The target is the nitrogen fixation protein NifT from Pseudomonadota: MPEVILRRNAQGTLLCYVAKRDLEAAVVAMEHDAEDRWGGTLSLANGERFFIEPRSSRPALPVTLRANKV

The starting nanobody, numbered sequentially along its chain: EVQLVESGGGLVRAGGSLRLSCAASLRINGSTVFVMGWFRQDPGKEREFVAAITTSNGVTSYPDSVKGRFTISKDNARNAVYLQMNNLKPEDTAVYYCAVLLVDRDSLEADFYWGQGTQVTVSS

All structures and binding outcomes here are computed predictions, not measurements.

What does the nanobody mutation pair p.Thr54Trp/p.Ser61Tyr do? It is predicted to weaken binding, and the starting design remains the parent sequence. In CDR2, Thr54 grazes target Ala26, Val28 and Ala45, while Ser61 rests on target Ala25 and hydrogen-bonds to the backbone of Ala26. The mutant cannot be placed reliably, perhaps because two aromatic rings need more room than these small residues leave.

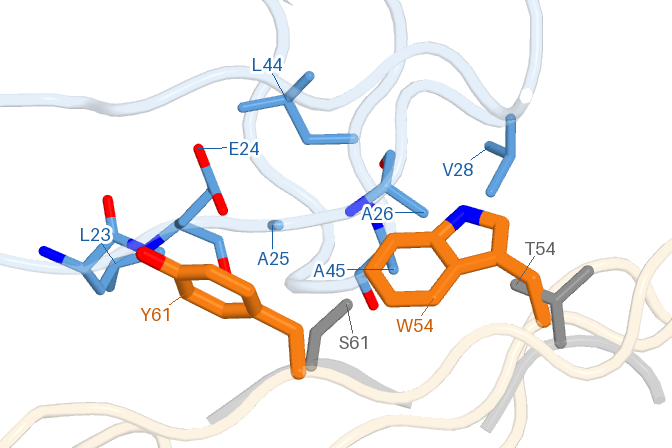
p.Thr54Trp/p.Ser61Tyr overlaid on the parent pose near target Ala25, Ala26, Val28 and Ala45, with old side chains gray, new ones orange and target residues blue. Dashes in these pictures mark polar contacts in a single prediction; some don't hold up in repeat predictions, and the text doesn't count them.

How does p.Leu108Ile/p.Phe112Val fare in CDR3? The calculation disfavors it. Leu108 lies against target Ala29, Met30, Glu31 and Thr41, and Phe112 covers target Gly47. Both replacements stay hydrophobic but branch nearer the backbone. With no dependable pose, the inference is only that shape may matter as well as hydrophobicity.

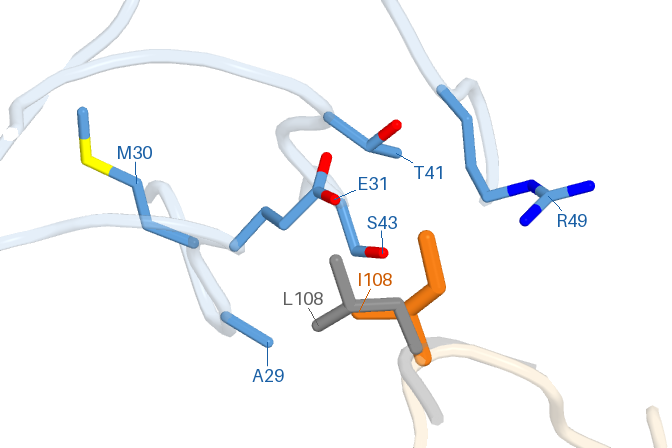
p.Leu108Ile overlaid on the parent pose beside target Ala29, Met30, Glu31 and Thr41.

What follows from p.Val59Ile/p.Val103Trp? Predicted binding is weaker. Val59 in CDR2 touches target Thr13, and Val103 in CDR3 touches target Val28. Both side chains grow, tryptophan greatly, so crowding is plausible, but the mutant's position is too uncertain to show it.

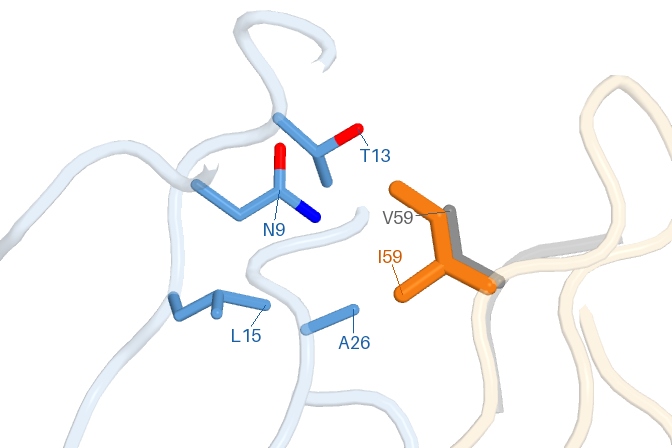
p.Val59Ile overlaid on the parent pose near target Thr13 and Leu15.

What is the effect of p.Ser107Thr/p.Ala110Gln? This mutant is superior by the score and becomes the parent sequence. Neither original CDR3 residue keeps a contact with the target, nor does Thr107. Gln110, however, is long enough to lie against target Arg49 and hydrogen-bond to the backbone of Gly47. It is the likelier contributor, although the mutations are not tested separately.

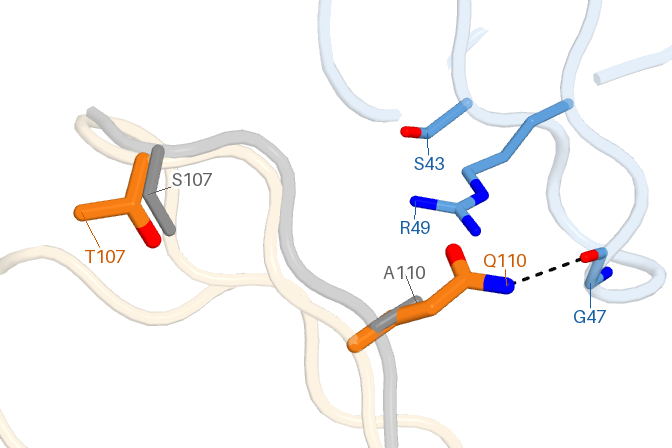
p.Ser107Thr/p.Ala110Gln with target Ser43, Gly47 and Arg49.

How does p.Val59Arg/p.Ser61Gly/p.Leu101Phe compare? It is strongly disfavored by the calculation, which finds no credible placement. The mutations put a long charged chain where Val59 meets target Thr13, remove the hydroxyl that bonds to target Ala26, and enlarge CDR3's Leu101 beside target Gly47. Any of these could be costly.

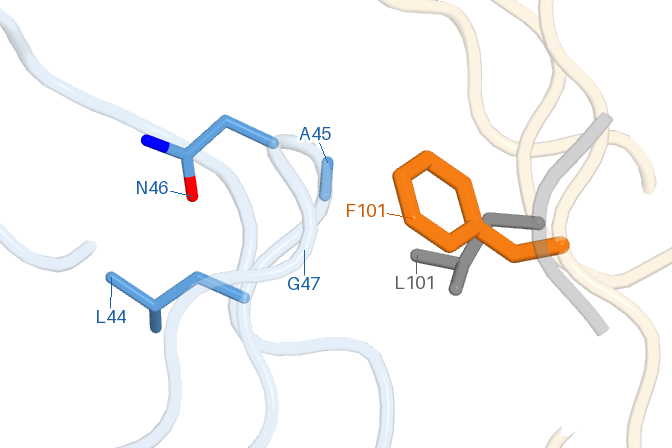
p.Leu101Phe overlaid on the parent pose near target Ala45, Asn46 and Gly47.

And p.Val59Phe/p.Ser61Asn? Predicted binding is much weaker, with the arrangement of the complex unresolved. Phenylalanine may be too large for valine's place at target Thr13. Asparagine can form hydrogen bonds, but its longer side chain need not reproduce serine's link to the target backbone at Ala26.

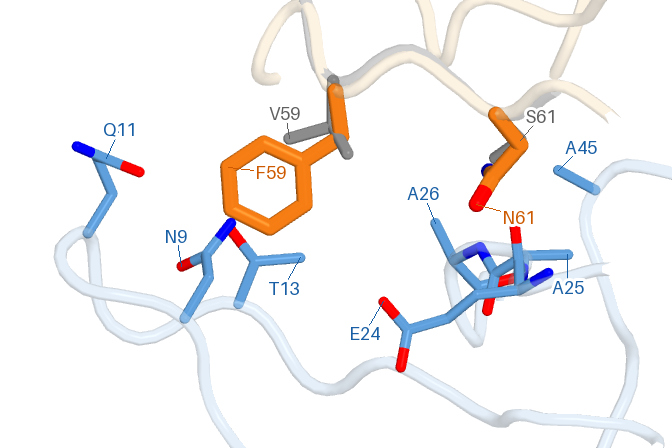
p.Val59Phe/p.Ser61Asn overlaid on the parent pose near target Thr13, Ala25 and Ala26.

What happens with p.Ser31Gly/p.Asp104Arg/p.Phe112Met? The mutant is far inferior by the score and has no reliable pose. Ser31 in CDR1 and Asp104 in CDR3 make no lasting target contact, so suspicion falls on Phe112. A flat ring can lie close over a glycine such as target Gly47, which flexible methionine may do poorly. Effects on loop shape remain possible too.

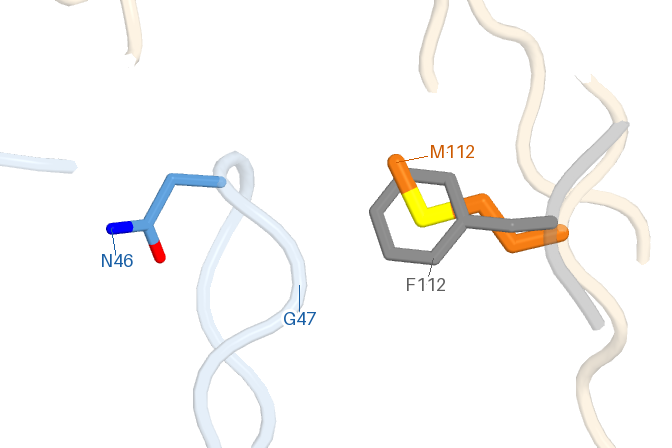
p.Phe112Met overlaid on the parent pose beside target Asn46 and Gly47.

Where does p.Val103His/p.Phe112Glu lead? It is predicted to weaken binding greatly. In the parent sequence, Val103 brushes target Val28, Ala29 and Ser43, and Phe112 sits on target Gly47. Polar or charged groups could be hard to accommodate at these largely nonpolar contacts, though no trustworthy pose is available to check this.

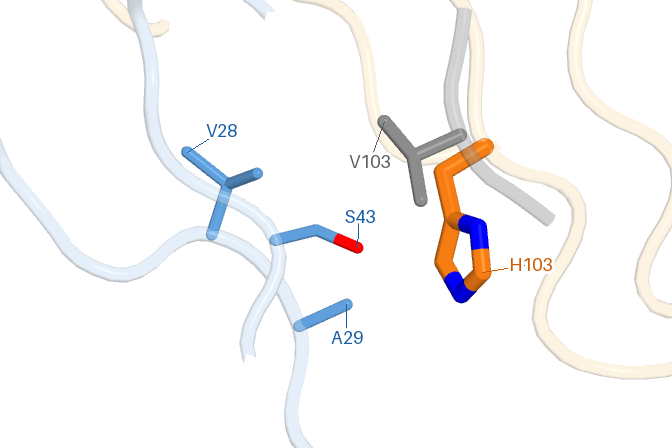
p.Val103His overlaid on the parent pose near target Val28, Ala29 and Ser43.

What does the calculation make of p.Val33Phe/p.Gln110His? It disfavors the pair heavily and settles on no clear complex. Val33 in CDR1 only skims target Val28, but that does not guarantee space for a ring. Histidine may also lack the reach and flexibility with which Gln110 meets target Gly47 and Arg49.

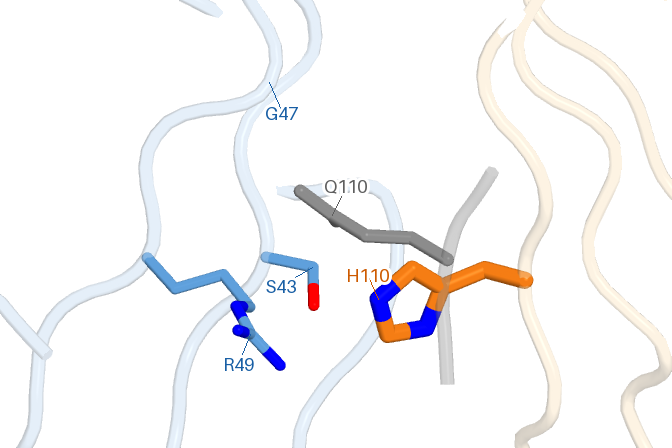
p.Gln110His overlaid on the parent pose near target Ser43, Gly47 and Arg49.

How does p.Thr107Ser/p.Gln110Glu/p.Phe112Leu perform? Predicted binding is weaker, so the parent sequence is kept. Glu110 still lies against target Arg49, adding a salt bridge to it and a hydrogen bond to target Ser43. However, the bond to the Gly47 backbone disappears, as expected when an amide donor becomes a carboxylate, and Leu112 loses phenylalanine's contact with that glycine. Position 107 stays out of contact. The salt bridge apparently cannot repay the losses at target Gly47.

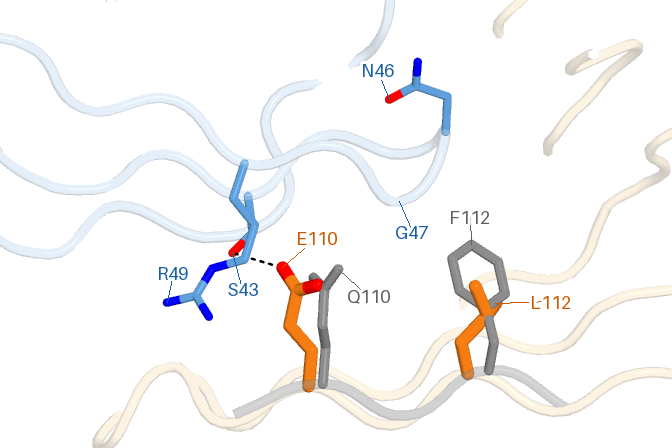
p.Gln110Glu/p.Phe112Leu with target Ser43, Gly47 and Arg49.

What comes of p.Thr54Ile/p.Thr60Pro in CDR2? The pair is predicted to strengthen binding, and both mutations are carried forward. Thr54 only grazes target Val28, whereas Ile54 packs against both Ala26 and Val28. Isoleucine keeps threonine's branching while offering more hydrocarbon to this nonpolar patch. Position 60 makes no steady target contact before or after, though proline might help by stiffening the backbone.

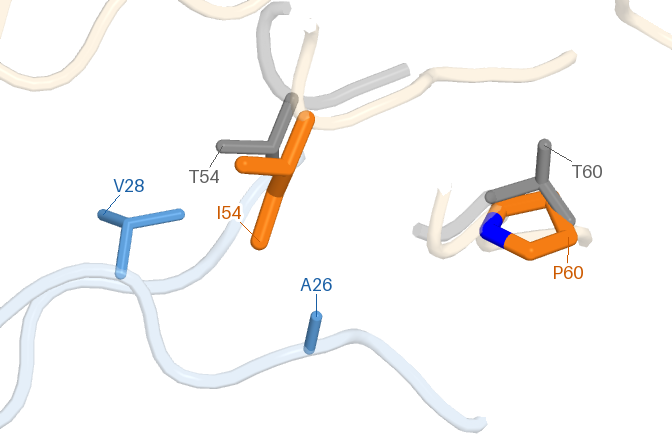
p.Thr54Ile/p.Thr60Pro with target Ala26 and Val28.

What is the result of p.Ser61Thr/p.Arg105Lys? By the score, it is far inferior. Thr61 retains a hydroxyl yet loses serine's contacts with target Ala25 and Ala26, and Lys105 in CDR3 loses arginine's faint touch on target Ala29. The nanobody shifts, parting Ile54 from target Ala26 and framework Asp64 from target Asp22, including their backbone hydrogen bond. Threonine's extra methyl may be enough to disturb a close fit.

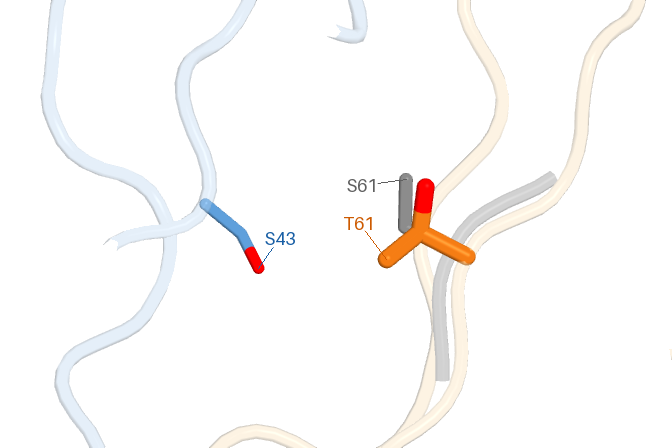
p.Ser61Thr near target Ser43, with the parent nanobody overlaid on the mutant's pose.

How is p.Thr55Met/p.Asp104Arg/p.Arg105Leu judged? It is favored by the calculation and becomes the parent sequence. Leu105 packs against target Ala29, which arginine only brushed, plausibly a better match for alanine's methyl group. Position 55 in CDR2 and position 104 remain without steady contacts. Elsewhere, Leu101 gains target Ala45, while Val35 loses its packing on target Val28 and Leu108 leaves target Ala29. Credit cannot be divided, but Arg104 is evidently tolerated here despite its presence in an earlier disfavored mutant.

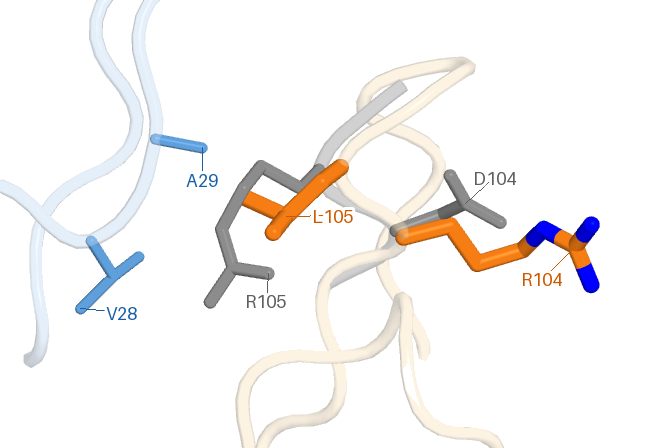
p.Asp104Arg/p.Arg105Leu with target Val28 and Ala29.

What about p.Val103His/p.Gln110Asp/p.Phe112Tyr? Predicted binding is far weaker, and the pose is uncertain. Histidine again replaces the valine facing target Val28. Aspartate is shorter than glutamine and cannot donate its hydrogen bond to target Gly47, while tyrosine adds a hydroxyl to the ring covering that residue. Which change matters most is unknown.

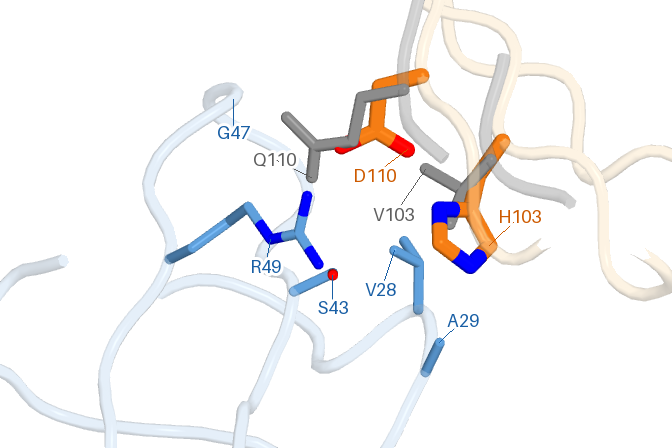
p.Val103His/p.Gln110Asp with target Val28, Gly47 and Arg49.

What does p.Ile28Val/p.Gly30Ala do in CDR1? Predicted binding is essentially unchanged, and the parent sequence stays. Neither nanobody position holds a target contact before or after, consistent with the neutral result. Leu105 also loses its packing on target Ala29, a caution against giving that contact too much weight.

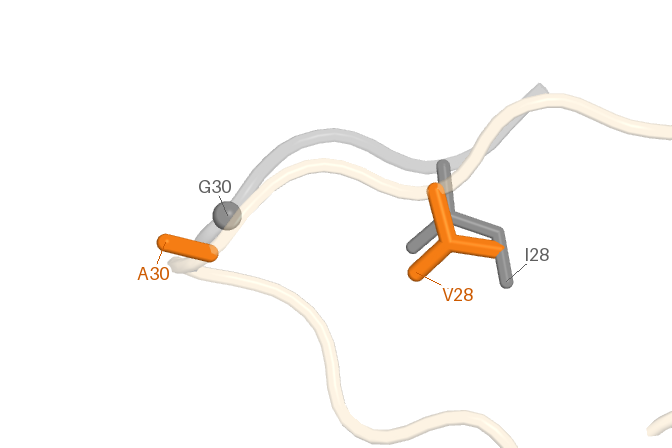
p.Ile28Val/p.Gly30Ala, with no target residue near enough to draw.

How does p.Val35Leu/p.Ile54Phe/p.Asn57Gln turn out? The calculation disfavors it strongly and cannot position it convincingly. Val35 in CDR1 lightly touches target Val28 and Ala45, Ile54 packs against target Ala26 and Val28, and Asn57 in CDR2 skims target Gln11 and Thr13. All three grow, and the first two may compete for space around target Val28.

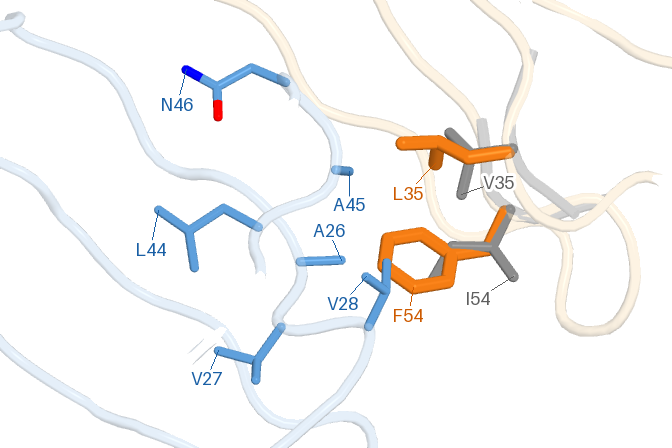
p.Val35Leu/p.Ile54Phe overlaid on the parent pose near target Ala26, Val28 and Ala45.

What is the outcome for p.Ile54His/p.Leu101Tyr? It is predicted to weaken binding sharply, leaving no dependable pose. Rings with polar groups replace the aliphatic side chains that meet target Ala26 and Val28 (Ile54) and Ala45 (Leu101). Together with the earlier mutants, this suggests that rings suit neither position, although none is tested alone.

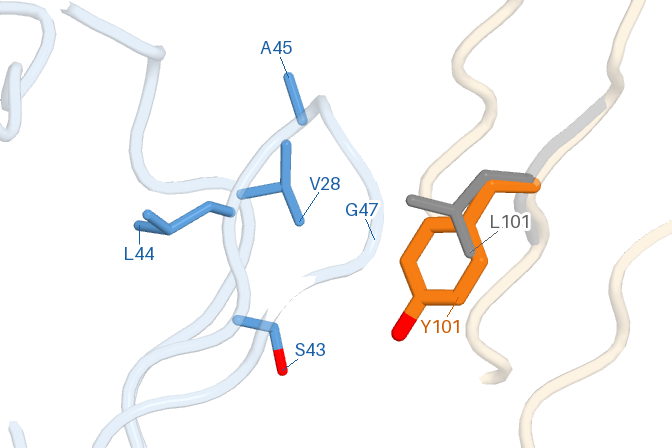
p.Leu101Tyr overlaid on the parent pose near target Val28, Ala45 and Gly47.

How does p.Ser61Val/p.Leu108Phe rank? It is much inferior by the score. Phe108 keeps leucine's contacts with target Met30, Glu31 and Thr41, adds Ala29 and Arg49, and hydrogen-bonds to Arg49 through its own backbone. Val35 also regains target Val28. Yet Val61, although touching target Ala25 and Ala26, lacks serine's hydrogen bond. As in the Thr61 mutant, Ile54 loses target Ala26 and Asp64 loses target Asp22. These shared losses suggest that branching at position 61 unseats this side of the interface.

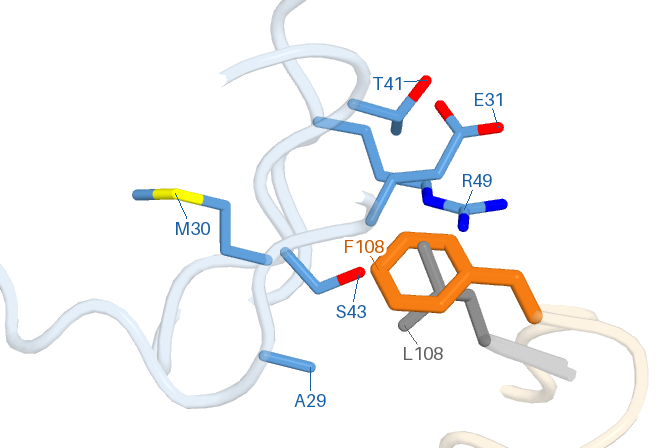
p.Leu108Phe with target Ala29, Met30, Glu31, Thr41 and Arg49.

The best design overall combines p.Thr54Ile/p.Thr55Met/p.Thr60Pro/p.Asp104Arg/p.Arg105Leu/p.Ser107Thr/p.Ala110Gln. Its predicted binding is far stronger than that of the starting design, and its interface is modelled with confidence.

Its sequence is: EVQLVESGGGLVRAGGSLRLSCAASLRINGSTVFVMGWFRQDPGKEREFVAAIIMSNGVPSYPDSVKGRFTISKDNARNAVYLQMNNLKPEDTAVYYCAVLLVRLDTLEQDFYWGQGTQVTVSS

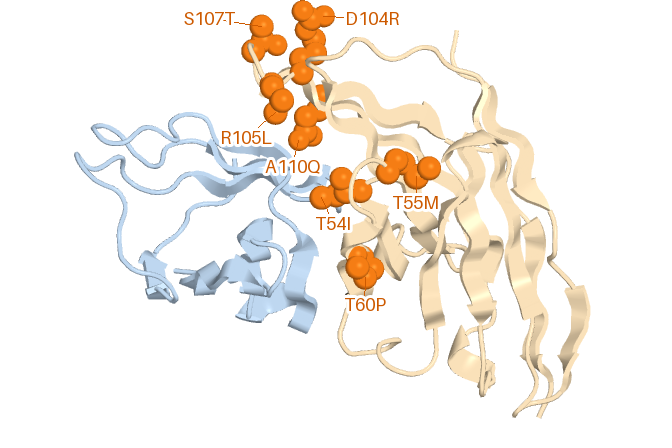
The whole final complex, with NifT pale blue, the nanobody pale orange and side chains that differ from the start as orange spheres.

For NifT, the predictions favor closely fitted aliphatic side chains over a mostly nonpolar surface. On the nanobody, these are Val33, Ile54 and Val103 around target Val28, Ala52 and Leu101 at target Ala45, Val59 at target Thr13, Leu105 at target Ala29, and Leu108 across target Met30, Glu31 and Thr41. Flat aromatic rings suit two sites: Phe112 over target Gly47, and framework Phe49 against target Leu23 and Asn46.

The predictions also favor hydrogen bonds to the target's backbone, from a small, unbranched Ser61 to Ala26 and from a long, neutral Gln110 to Gly47. Framework Asp64 adds a backbone bond to target Asp22 despite their like charges.

Because mutations come in groups, the cautions rest on recurring patterns. The predictions argue against replacing Ser61 or Phe112, putting rings at nanobody positions 54, 101 or 103, enlarging Val59, or gaining new contacts at the expense of those backbone hydrogen bonds.